Client: The target is a DUF3168 domain-containing protein from Nocardiaceae.

Target sequence: MTWQFPDAENVMCDLLDPIAPASTWLGDDWEKNLPQIQVNRIGGGLDPDEVTDTARLQVAVFAVNRAEVQRLNTLVRNAVREAEFSEVGGVQIDTTSEAIAGQQVPDSNPDDRRVISTYTLAFREQDL

Starting binder: SYRERFRDLSDRLYDLAKSYLERAKDANGEFDYELYGKSQYYAYLFKQVPEKAKESEEAREEFIRFLEEVLANA

Co-folded model of the target and the binder:
Amino acid sequence: MTWQFPDAENVMCDLLDPIAPASTWLGDDWEKNLPQIQVNRIGGGLDPDEVTDTARLQVAVFAVNRAEVQRLNTLVRNAVREAEFSEVGGVQIDTTSEAIAGQQVPDSNPDDRRVISTYTLAFREQDL
Amino acid sequence: SYRERFRDLSDRLYDLAKSYLERAKDANGEFDYELYGKSQYYAYLFKQVPEKAKESEEAREEFIRFLEEVLANA
Repeated sequence: MTWQFPDAENVMCDLLDPIAPASTWLGDDWEKNLPQIQVNRIGGGLDPDEVTDTARLQVAVFAVNRAEVQRLNTLVRNAVREAEFSEVGGVQIDTTSEAIAGQQVPDSNPDDRRVISTYTLAFREQDL
Repeated sequence: SYRERFRDLSDRLYDLAKSYLERAKDANGEFDYELYGKSQYYAYLFKQVPEKAKESEEAREEFIRFLEEVLANA
């Protein structure tokens, strides 16, 4: 029995994996394996009473062109919104929010497109 | 402790919000907006718990008493 706060990065990856391969880092051949989603925790923390852990997660969508990255980004936004009060991979998600809407980020490789967003996922401690 | 009290209240608010949402969707093909409204009310209260945890001890006690009364009538 392990009563703990969930690993927010893993939960987000599990949530988004049906849309495109989701991971916390890109592999060596990521440019040839598009689309991909990269998830990293960039902040957040426990409330003072240690009831809720709110994680700030950066989500980067990579695709072969601008149209595909925008299409996938819409699916990501919808998936996160629908995850509120739901269970993903045996983990209960409390609330979700979109802290920073998608931003198109120029890339040195003109064939690569990316959109970066910031979401929050909140969790209570649970038996995992 | 505040941790245990808030956790208990959070669990109960979450269960109410989720239950009403599921019931609003499960009306034999028709969405029940009255039940959805109740779901949204309890979800709003649930979302206030971490915000209230940042406030004074007096404010936290006041909020806990309020939630206990709300849940007693739920």

Consultant: All structures and changes in binding here are predictions, not measurements.

Client: The first round makes D11P and A43Y in the binder. D11 forms a salt bridge with target R124, and A43 rests against target F85. What happens?

Consultant: Predicted binding is reduced, so the starting design remains the parent, the best so far. The variant has no reliable placement on the target. Proline may disturb helix 1 while removing the charge pair, or tyrosine may be too bulky.

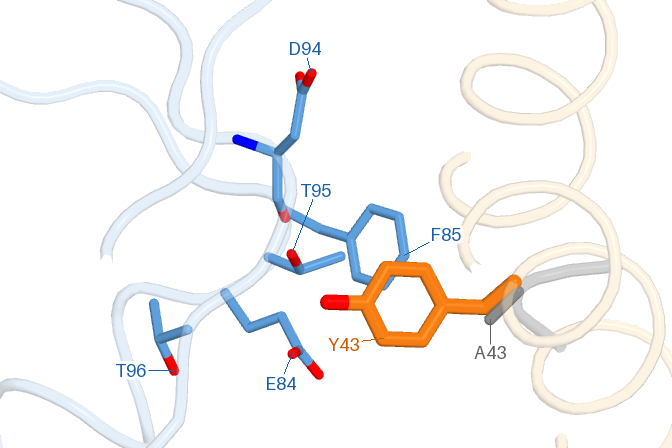
A43Y overlaid on the parent's pose near target E84 and F85, with the old side chain gray, the new one orange and target residues blue. Each close-up shows one of several predicted models, with close polar atoms joined by dashes; the text goes by what most predictions agree on, which may be fewer bonds.

Client: What about R3E and R7Y? R3 touches target D49 and E50 and pairs with E125. R7 meets target V51, R124 and the E125 backbone.

Consultant: The pair comes out behind in the prediction. Its pose is uncertain, but glutamate could be repelled by that acidic patch.

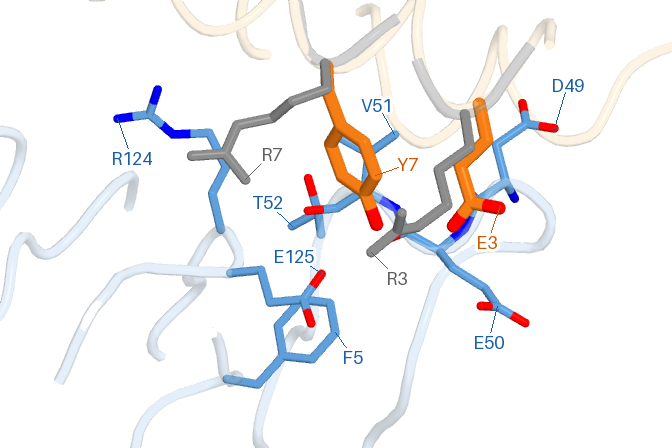
R3E and R7Y overlaid on the parent's pose near target E50, R124 and E125.

Client: And F6Y with K18M? F6 lies against target D49, while K18 grazes target F85.

Consultant: The modelled interaction gets weaker. Without a dependable pose, contacts cannot explain why.

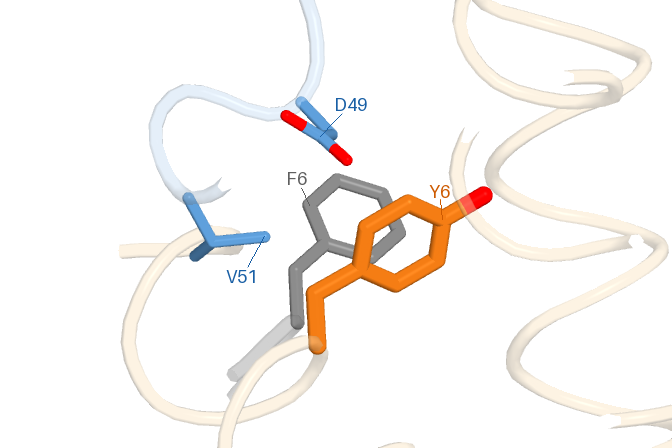
F6Y beside target D49 and V51.

Client: Next come A27S in a loop and V49Y in helix 2. Neither original residue steadily touches the target.

Consultant: Predicted binding is greatly improved, and this becomes the parent. Binder Y49 reaches target D47 and D49, hydrogen-bonding to the latter, and binder S10 gains a hydrogen bond to target R124. Binder S27 makes no lasting contact, so tyrosine's reach and hydroxyl are the likelier cause, though neither mutation is tested alone.

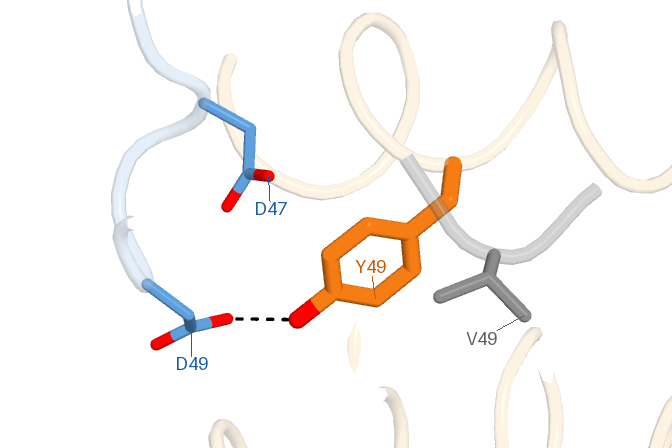
V49Y beside target D47 and D49.

Client: How do R7A and S10I fare in helix 1? R7 touches target V51 and bonds to the E125 backbone, but sits against the similarly charged target R124, the partner of binder S10.

Consultant: The modelled interaction gets stronger, and both carry forward. Binder A7 still touches target V51, and binder I10 nestles against target V51 and R124. Less repulsion and more nonpolar contact may outweigh the lost hydrogen bonds.

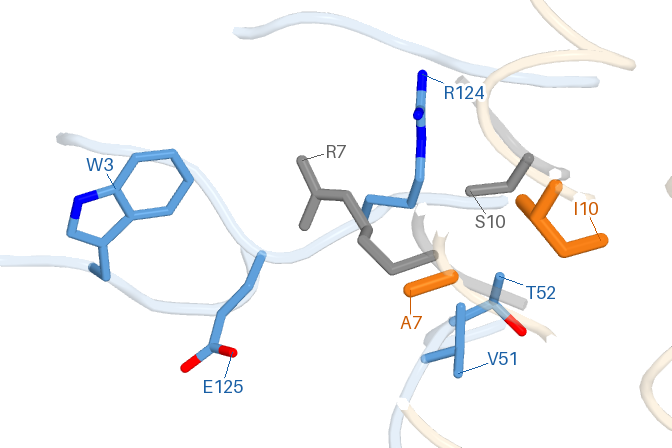
R7A and S10I near target V51, R124 and E125.

Client: A17M and A43Y change two alanines that both touch target F85.

Consultant: That variant comes out far behind in the prediction and cannot be placed with confidence. Both rounds containing A43Y have lost, suggesting limited room, although methionine may contribute here.

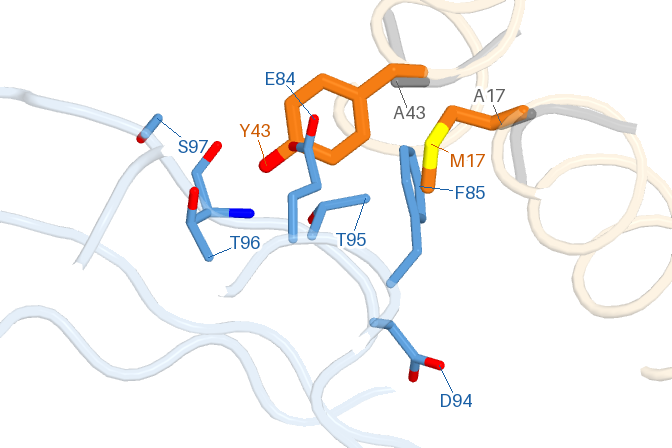
A17M and A43Y overlaid on the parent's pose around target E84 and F85.

Client: What of F6I and F46M? F6 now only brushes target D49 and V51, while F46, in helix 2, covers target T52, D94 and T95.

Consultant: They come out ahead in the prediction, giving a new parent. Binder I6 settles against target D49 and V51, and binder M46 against target F85, D94 and T95. Binder R3 also gains a hydrogen bond to the target E50 backbone. Branched or flexible nonpolar side chains may fit these spots better than rigid rings.

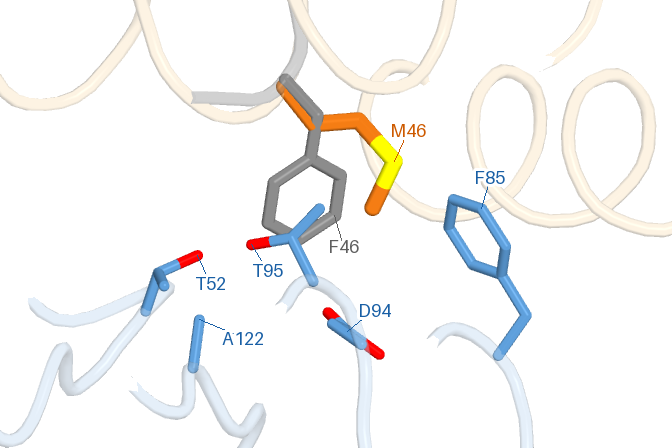
F46M among target T52, F85, D94 and T95.

Client: Then Y2H and A17F? Y2 skims target D49, and A17 sits against target F85.

Consultant: Predicted binding is sharply reduced. Binder H2 hydrogen-bonds to target D49 and binder F17 touches target F85, but binder K18 loses that ring, and binder K25 loses its salt bridge to target E82. The larger residue at 17 may push its neighbours away.

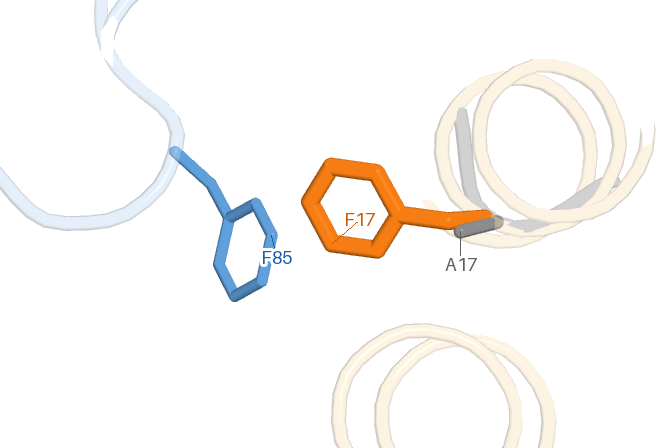
A17F beside target F85, with the parent overlaid on the new pose.

Client: How about I10S with Y36F? I10 leans on target V51 and R124, whereas Y36 has no stable target contact.

Consultant: The modelled interaction weakens. Binder S10 only grazes target V51, T52 and R124, and binder F36 stays off the interface, so lost isoleucine packing is the likely reason.

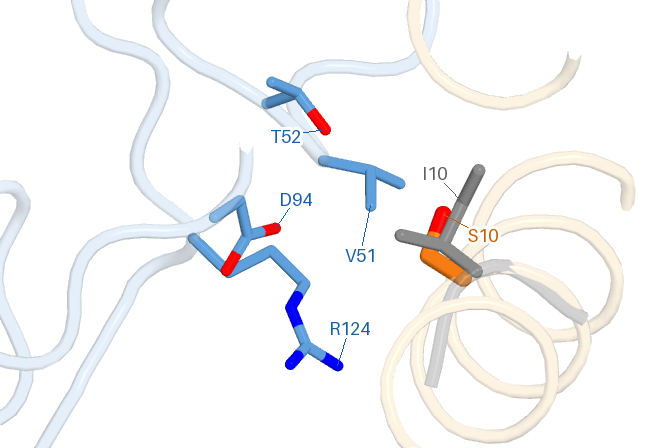
I10S near target V51, T52 and R124.

Client: Suppose I10S comes with Y49I, replacing the tyrosine that hydrogen-bonds to target D49?

Consultant: This pair falls far behind in the prediction. Serine again makes little contact, binder I49 scarcely reaches target D47, and binder R3 trades its salt bridge from target E125 to E50. The steeper loss than in the previous round suggests that the tyrosine matters.

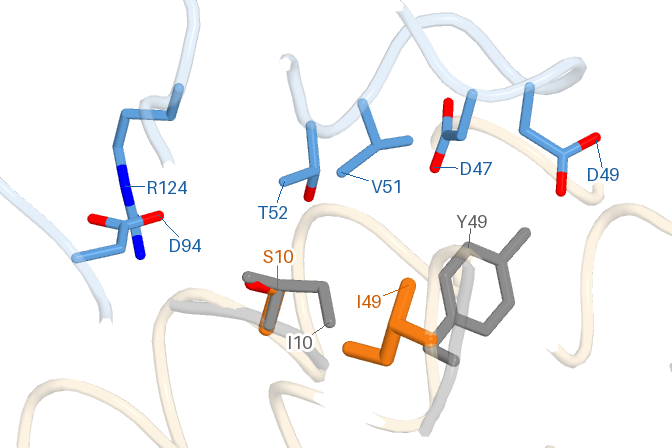
I10S and Y49I near target D47, D49, V51 and R124.

Client: And I10A with K47R? I10 contacts target V51 and R124. K47 pairs with target E84, touches T95 and hydrogen-bonds to the T96 backbone.

Consultant: Predicted binding is reduced. Binder R47 keeps target E84 and T95 but lacks the backbone bond, while binder A10 hardly reaches target R124. Either loss could be responsible.

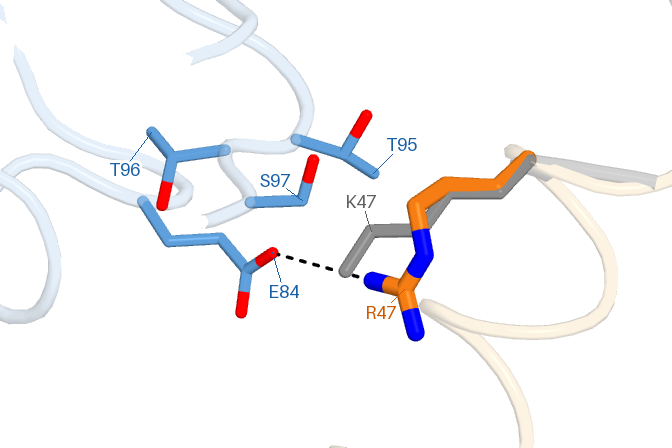
K47R beside target E84, T95 and T96.

Client: What if K47H changes that same lysine, alongside A43R at the alanine touching target F85?

Consultant: The modelled interaction gets much weaker. Binder R43 touches target F85 and takes over the bonds to target E84 and T96, but binder H47 merely brushes target T95, and binder Q40 loses its hydrogen bond to target E84. Arginine seems a poor substitute for the original arrangement.

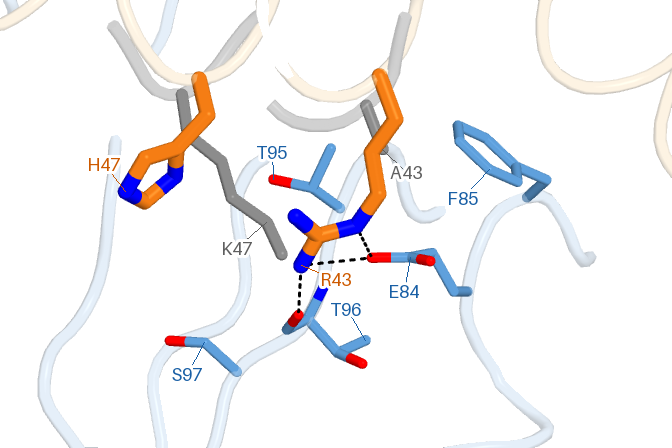
A43R and K47H near target E84, F85, T95 and T96.

Client: Next are M46K and P50A in helix 2. M46 lies across target F85, D94 and T95, and P50 touches target D47.

Consultant: Predicted binding is greatly reduced, and the binder shifts. Its K46 forms salt bridges with target D47 and D49, its A50 meets target P48, and its R3, I6 and I10 each lose a partner. The acidic loop may draw the lysine over at the expense of the wider fit.

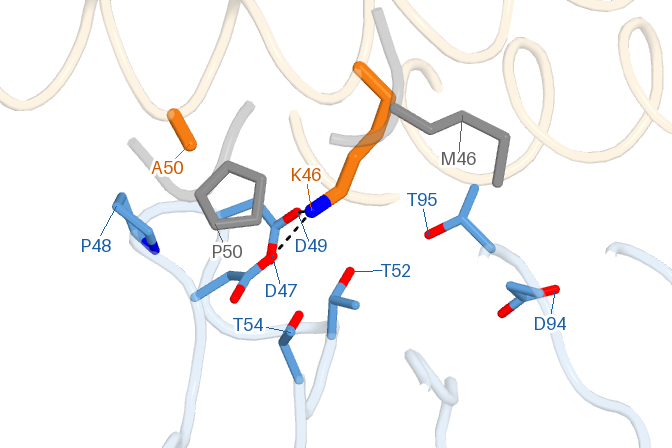
M46K and P50A near target D47, P48, D49 and D94.

Client: What about I10S with D15E? I10 rests on target V51 and R124, and D15 has no consistent target partner.

Consultant: The variant comes out behind in the prediction. Binder E15 finds no partner either, and binder S10 only skims its target neighbours. Every round that shrinks I10 has lost, which points to a need for nonpolar bulk.

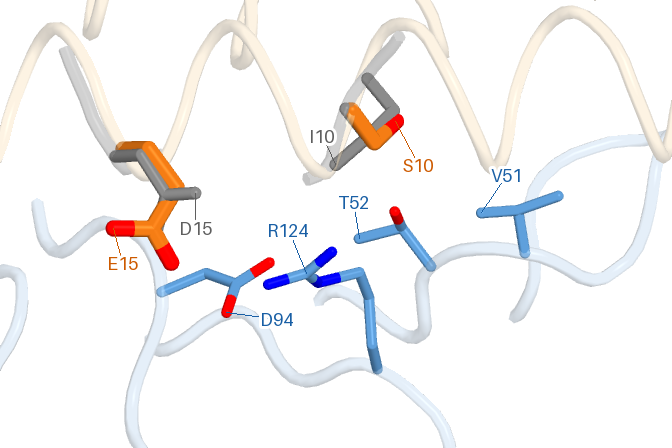
I10S and D15E with target V51 and R124.

Client: How do D11W and K18W do? D11 pairs with target R124, and K18 lies along target F85.

Consultant: The modelled interaction becomes far weaker. Binder W18 still meets target F85, but binder W11 makes only glancing contact with target R124, and binder K25 parts from target E82. Added bulk apparently cannot replace those salt bridges.

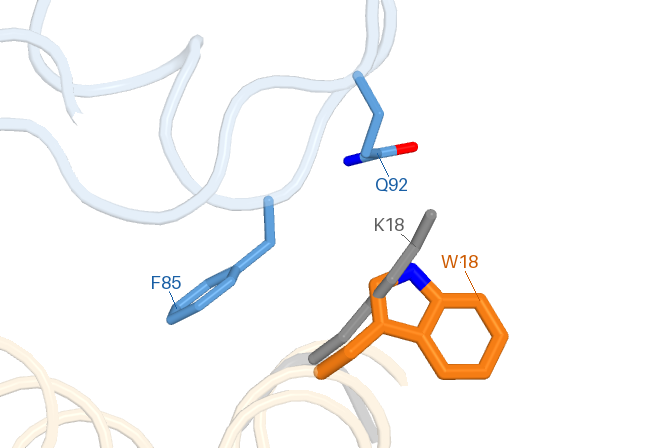
K18W beside target F85 and Q92.

Client: And Y14F with M46Q? Y14 touches target F85, Q92 and D94, hydrogen-bonding to Q92. M46 contacts target F85, D94 and T95.

Consultant: Predicted binding is reduced. Binder F14 keeps the packing but lacks the bonding hydroxyl. Binder Q46 hydrogen-bonds to target D94 and touches T95, yet loses target F85. The missing hydroxyl, the greater polarity at 46, or both may be the cause.

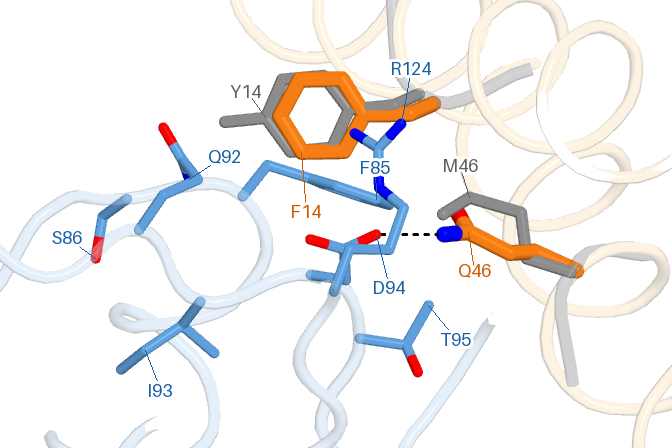
Y14F and M46Q near target F85, Q92, D94 and T95.

Client: Which design is best overall?

Consultant: The one carrying F6I, R7A, S10I, A27S, F46M and V49Y. It comes out far ahead of the start in the prediction, with a confidently modelled interface.

Final binder: SYRERIADLIDRLYDLAKSYLERAKDSNGEFDYELYGKSQYYAYLMKQYPEKAKESEEAREEFIRFLEEVLANA

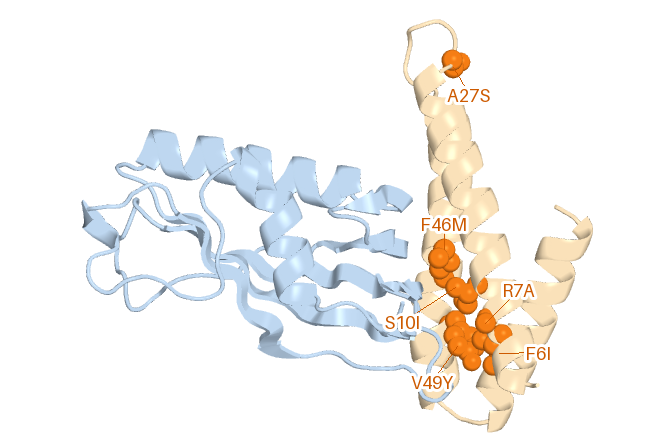
The final complex, with the target pale blue, the binder pale orange and side chains that differ from the start as orange spheres.

Client: So what does this target want from a binder?

Consultant: Mutations come in pairs here, so individual preferences are inferred. The predictions favor nonpolar binder residues I6, A7 and I10 around target V51. Around target F85, they favor the binder's flexible M46, its small A17 and A43, and its Y14, whose hydroxyl reaches target Q92.

They also favor matching polar groups around those patches: binder Y49 hydrogen-bonding to target D49, acidic binder D11 facing target R124, and basic binder R3, K25 and K47 facing target E125, E82 and E84 respectively.

On the binder, the predictions argue against shrinking I10, enlarging A17 or A43, putting a polar or charged residue at 46, keeping a positive charge at 7, and giving up established salt bridges or the tyrosine hydroxyls at 14 and 49.